Student: The target is an anti-sigma factor antagonist from Alphaproteobacteria: MGIQAVQHAVSERQGVTIVALQGDIDLECSIEARRLLLGAVEGSDRIVVDLSGVTLLDSSGVASLLEAFQAARRDGKPFVLAAVGDQAYRVLRLARLDSVFDMAGTVEAGIRQARQA

The starting antibody Fv, numbered sequentially along each chain, is: VH: QVQLQQSGGGSVKPGGSLKLSCSASGFDVSENSMSWVRQTPEKRLEWVASMNVYSHIEYPDTVKGRFTISRDTVKNIVYLQMSSLRSEDTAMYYCVRSGGGFHYWGQGTTVTVSS VL: DVLLTQTPLSLPVSLGEQASISCRSSQSLVLFGVVNLLEWYLQKPGQSPKLLIYKNTTNLSGVPDRFSGSGSGTDFTLKISRVEAEDLGIYYCFQAFSPPKTFGGGTKLEIK

Tutor: All structures and effects here are a structural model's predictions, plausible but unverified by experiment.

Student: Does H:Glu31Asp/H:Gly99Leu/L:Thr58Asp compromise predicted recognition of the target?

Tutor: Yes, it does. H:Glu31 in CDR-H1 forms a salt bridge with target Arg112, which the shorter aspartate may struggle to reach. The other two positions had little or no contact. The variant has no reliable pose, so the cause is uncertain.

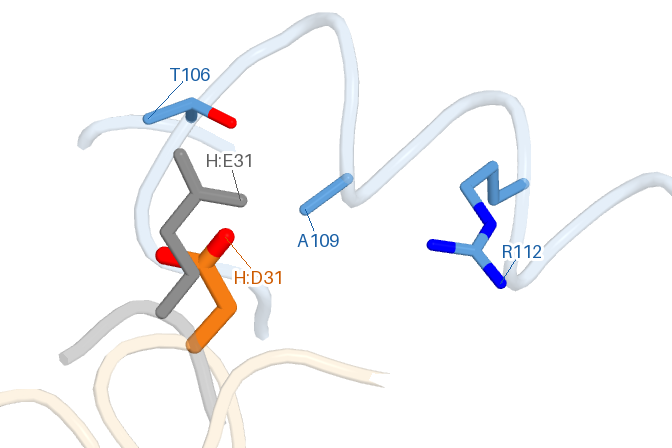
H:Glu31Asp near target Ala109 and Arg112, with the old side chain gray, the new one orange and target residues blue. Dashes in these pictures mark polar contacts in a single prediction; only those that persist from model to model count as bonds in the text.

Student: If we swap in L:Phe97Tyr/L:Ser98Asp, does the modelled hold change?

Tutor: Yes, it holds on better, and this becomes the baseline. In CDR-L3, L:Ser98 only grazed target Arg96, whereas aspartate makes a salt bridge with it. L:Tyr97 keeps phenylalanine's backbone hydrogen bond to that arginine, and L:Tyr54 gains a hydrogen bond to target Asp102. The charge pair probably helps, though neither substitution is tested alone.

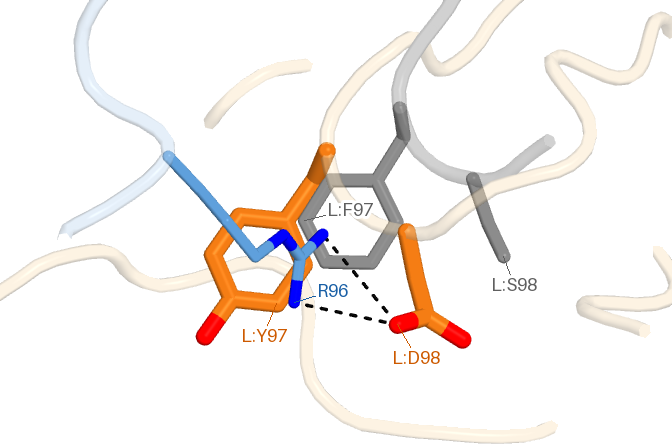
L:Phe97Tyr/L:Ser98Asp beside target Arg96.

Student: I'm considering ordering H:His56Tyr/L:Phe32Asn/L:Leu37Asp. Is it expected to bind better or worse than the baseline?

Tutor: Worse. H:Tyr56 adds a hydrogen bond to histidine's packing against target Arg93, and L:Asp37 trades packing on target Val100 for a salt bridge with Arg73. But L:Asn32 gives up phenylalanine's contact with target Leu66 and Leu97. The new polar contacts probably cannot repay the hydrophobic packing lost from CDR-L1.

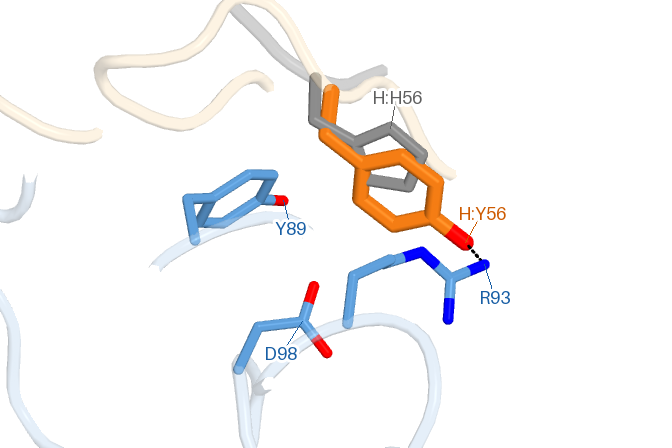
H:His56Tyr near target Tyr89, Arg93 and Asp98.

Student: Would the predictions prefer H:Val53Ile/H:Tyr54Gln/H:Tyr104Leu?

Tutor: No, they favor the baseline, and the variant's placement is uncertain. In CDR-H2, H:Tyr54 packs against target Val84, Tyr89 and Met103 and hydrogen-bonds to the Val84 backbone. Glutamine lacks that broad ring, making it my main suspect, although H:Val53 also touched target Gly105 and H:Tyr104 brushed Gln116.

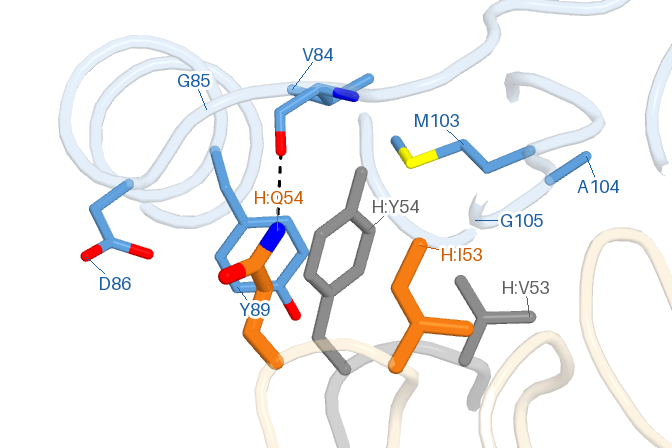
H:Tyr54Gln/H:Val53Ile near target Val84, Tyr89, Met103 and Gly105.

Student: Characterise the computed outcome of H:Glu31Lys/L:Pro99Ile.

Tutor: Impaired binding, without a dependable pose. H:Glu31 lay against target Ala109 and paired with Arg112, which would likely repel lysine. L:Pro99 hardly touched target Arg96, but replacing a proline could also reshape CDR-L3.

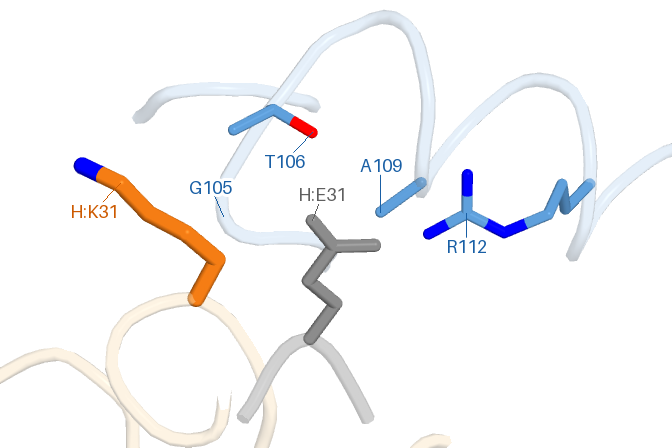
H:Glu31Lys near target Ala109 and Arg112.

Student: Is modelled recognition compromised by H:Asp28Val/H:Val53Gly?

Tutor: Yes, severely, and no convincing pose emerges. H:Asp28 only skimmed target Arg112, while H:Val53 rested on Gly105. Glycine removes that side chain and may loosen the loop carrying H:Tyr54, but such modest contacts don't fully explain the drop.

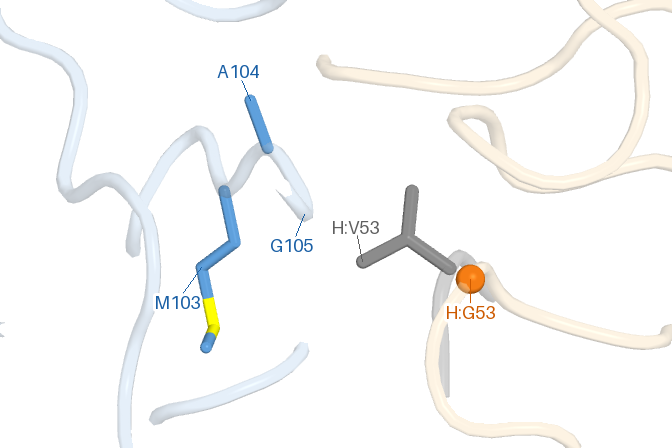
H:Val53Gly near target Met103, Ala104 and Gly105.

Student: With H:Tyr54Asp/L:Leu31Val swapped in, does the predicted grip differ?

Tutor: Yes, it is far weaker, with no trustworthy pose. Aspartate puts a small, charged group where the ring met target Val84, Tyr89 and Met103, probably a poor fit for that largely nonpolar patch. Shortening L:Leu31 may also cost its packing on target Val100.

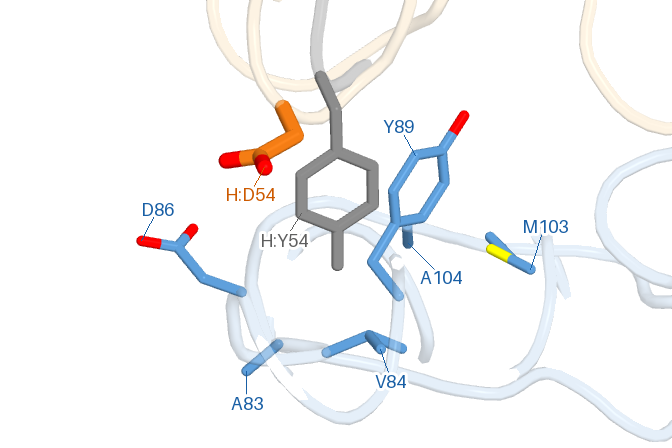
H:Tyr54Asp near target Val84, Tyr89 and Met103.

Student: Should I expect better or worse binding if I order H:Tyr54Val/H:Tyr104Gln?

Tutor: Expect much worse, and the model cannot place it reliably. Valine is hydrophobic but has neither tyrosine's reach nor its hydroxyl. Since H:Tyr104 scarcely met target Gln116, I infer that H:54 needs more than a nonpolar side chain, though H:104 could matter for CDR-H3's shape.

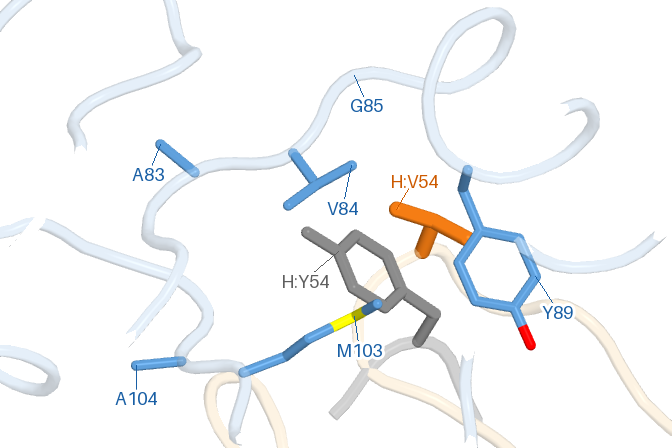
H:Tyr54Val near target Val84, Tyr89 and Met103.

Student: Would H:Gly26Tyr/H:Gly100Ala/H:Tyr104Arg be preferred over the baseline?

Tutor: No, predicted binding is about equal, so the baseline stays. H:Tyr26 and H:Arg104 make no lasting target contact, and H:Ala100 grazes target Asp102 just as glycine did. Gains and losses elsewhere may cancel. Tolerating the loss of H:Tyr104 here strengthens the suspicion that H:Tyr54 was the costly loss earlier.

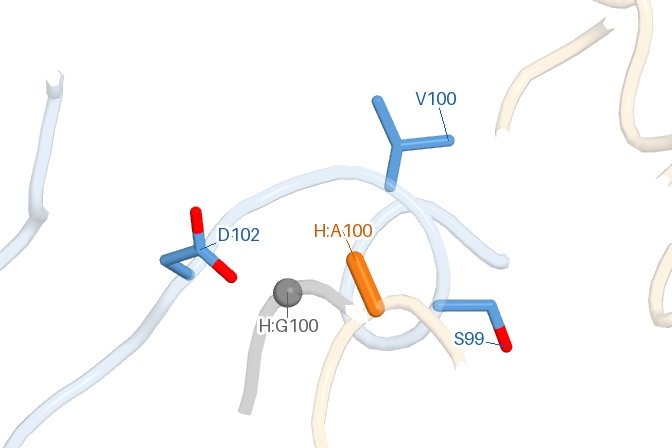
H:Gly100Ala near target Ser99, Val100 and Asp102.

Student: How would you characterise H:Asn52Asp/L:Leu60Arg?

Tutor: Greatly improved predicted binding, making it the baseline. H:Asp52 keeps asparagine's hydrogen bond to target Tyr89, despite sitting near the like-charged target Asp98. L:60 makes no steady contact before or after. Meanwhile H:Tyr54 adds a hydrogen bond to the target's Ala104 backbone and packing on Gly105, and H:His56 meets Tyr89. CDR-H2 may be seated better, but the substituted residues' own contacts don't explain the gain.

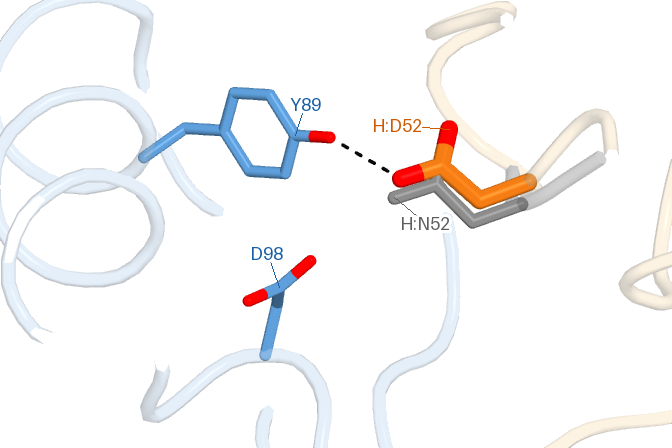
H:Asn52Asp near target Tyr89 and Asp98.

Student: Does H:Val53Ile/H:Tyr54Thr/L:Tyr97Phe compromise recognition in the model?

Tutor: Yes, badly. H:Thr54 contacts target Asp86, Tyr89 and Arg93, abandoning tyrosine's backbone hydrogen bonds and Met103 packing. H:Ile53 moves from target Ala104 to Tyr89, and H:Glu31 loses its salt bridge to Arg112. L:Phe97 keeps the backbone bond to target Arg96, so the displaced heavy chain looks responsible.

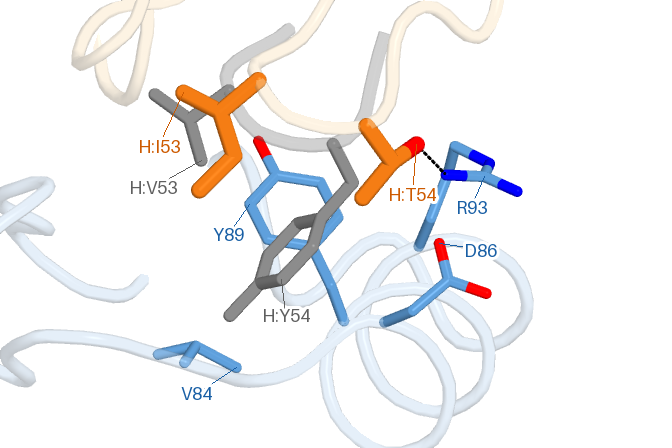
H:Tyr54Thr/H:Val53Ile near target Val84, Asp86, Tyr89 and Arg93, with the old binder laid onto the new pose.

Student: If we swap in H:Glu58Asp/H:Gly100Ser/L:Thr58Asp, is the computed hold any different?

Tutor: Yes, it improves, and all three substitutions enter the baseline. H:Asp58 loses glutamate's salt bridge with target Arg93. However, H:Ser100 hydrogen-bonds to target Asp102 where glycine had no steady contact, and L:Asp58 in CDR-L2 forms a salt bridge with target Arg73, which threonine only brushed. H:Arg97 also reaches target Gln116. These gains plausibly outweigh the loss, and suggest that L:Thr58Asp's companions caused the first round's drop.

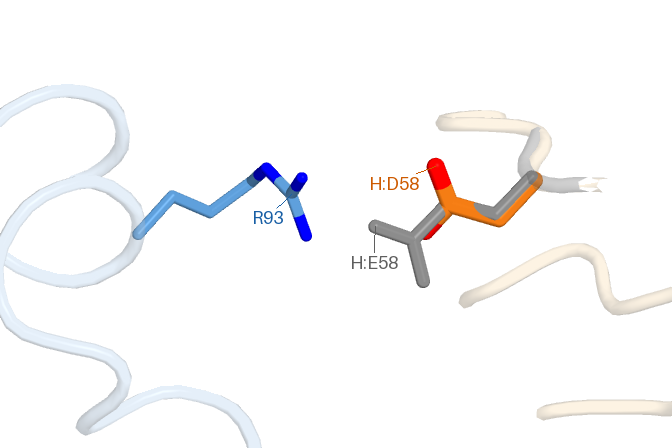
H:Glu58Asp near target Arg93.

Student: Before I order H:Asp28Tyr/L:Val35Ile, is it predicted to bind better or worse?

Tutor: Neither, so the baseline stands. H:Tyr28 just reaches target Arg112. L:Ile35 extends valine's packing on target Val100 to Phe69 and Gln70, but L:Phe32 loses target Ala95 and L:Val34 loses Gln70. The extra bulk seems merely to redistribute contact.

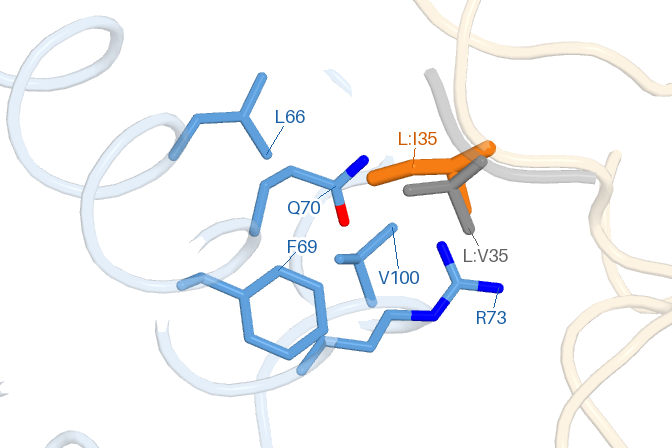
L:Val35Ile near target Phe69, Gln70 and Val100.

Student: Does the model prefer L:Leu37Ser/L:Tyr97Gln for engaging the target?

Tutor: No, the baseline is predicted to bind better. L:Ser37 exchanges leucine's packing on target Ser99 and Val100 for a hydrogen bond to the Ser99 backbone. L:Gln97 loses tyrosine's packing and backbone bond with target Arg96, and CDR-H3's bonds to Asp102 and Gln116 disappear. Small or flexible polar residues probably cover this surface less well.

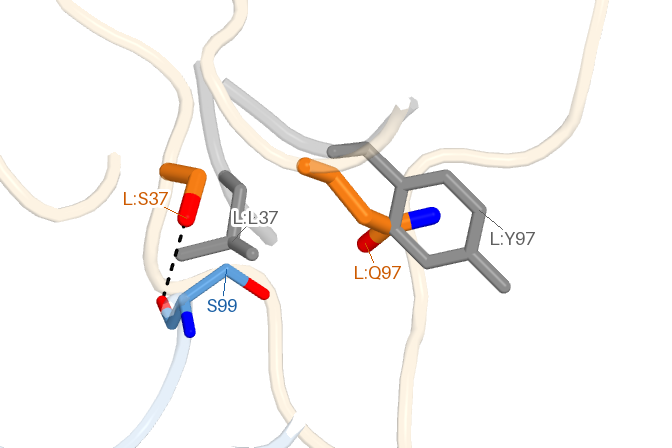
L:Leu37Ser/L:Tyr97Gln near target Ser99, with the old binder laid onto the new pose.

Student: Characterise the predicted outcome of H:Tyr54Thr/L:Asp58Tyr.

Tutor: Severely impaired binding, with the pose left in doubt. Threonine cannot supply the ring that covered target Val84, Tyr89 and Met103, and L:Tyr58 lacks the charge that paired with target Arg73. Either loss could contribute.

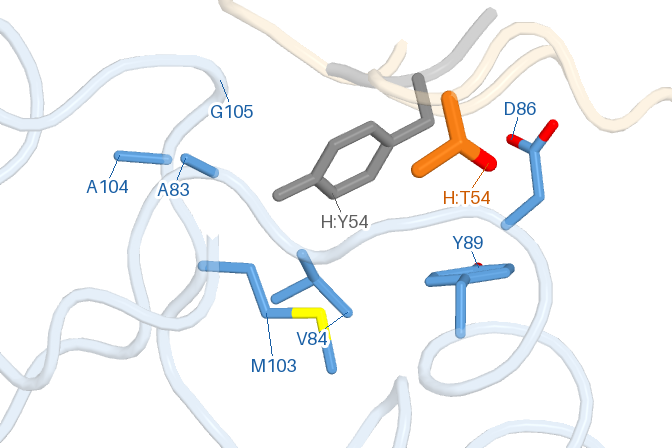
H:Tyr54Thr near target Val84, Tyr89, Met103 and Ala104.

Student: Which design comes out best overall?

Tutor: The baseline from round twelve, carrying H:Asn52Asp/H:Glu58Asp/H:Gly100Ser/L:Thr58Asp/L:Leu60Arg/L:Phe97Tyr/L:Ser98Asp. It has a confidently modelled interface and is predicted to bind far better than the start: VH: QVQLQQSGGGSVKPGGSLKLSCSASGFDVSENSMSWVRQTPEKRLEWVASMDVYSHIDYPDTVKGRFTISRDTVKNIVYLQMSSLRSEDTAMYYCVRSGSGFHYWGQGTTVTVSS VL: DVLLTQTPLSLPVSLGEQASISCRSSQSLVLFGVVNLLEWYLQKPGQSPKLLIYKNTDNRSGVPDRFSGSGSGTDFTLKISRVEAEDLGIYYCFQAYDPPKTFGGGTKLEIK

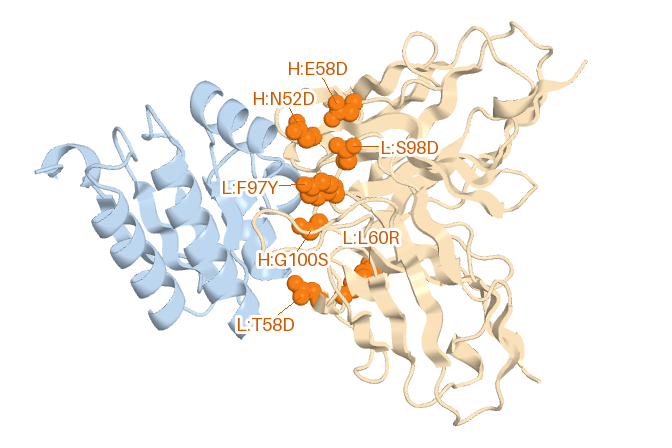
The final complex, with the target pale blue, the binder pale orange and side chains that differ from the start as orange spheres.

Student: So what does this target want from a binder?

Tutor: The predictions favor tyrosine at H:54, covering target Val84, Tyr89 and Met103 and hydrogen-bonding to the nearby backbone. Every variant replacing it fares worse, though each carries other substitutions. They also favor hydrophobic L:Phe32 against target Leu66 and Leu97, L:Leu37 against target Val100, and an aromatic L:97 against target Arg96.

Around those patches, they favor acids facing the target's arginines: H:Glu31 for Arg112, L:Asp58 for Arg73 and L:Asp98 for Arg96. H:Asp52 and H:Ser100 supply hydrogen bonds to target Tyr89 and Asp102. L:Arg60 accompanies the largest gain, but its role is unexplained.

They argue against shrinking H:Tyr54, putting a positive charge opposite target Arg112, and trading hydrophobic packing for polar contacts, even when those include a new salt bridge.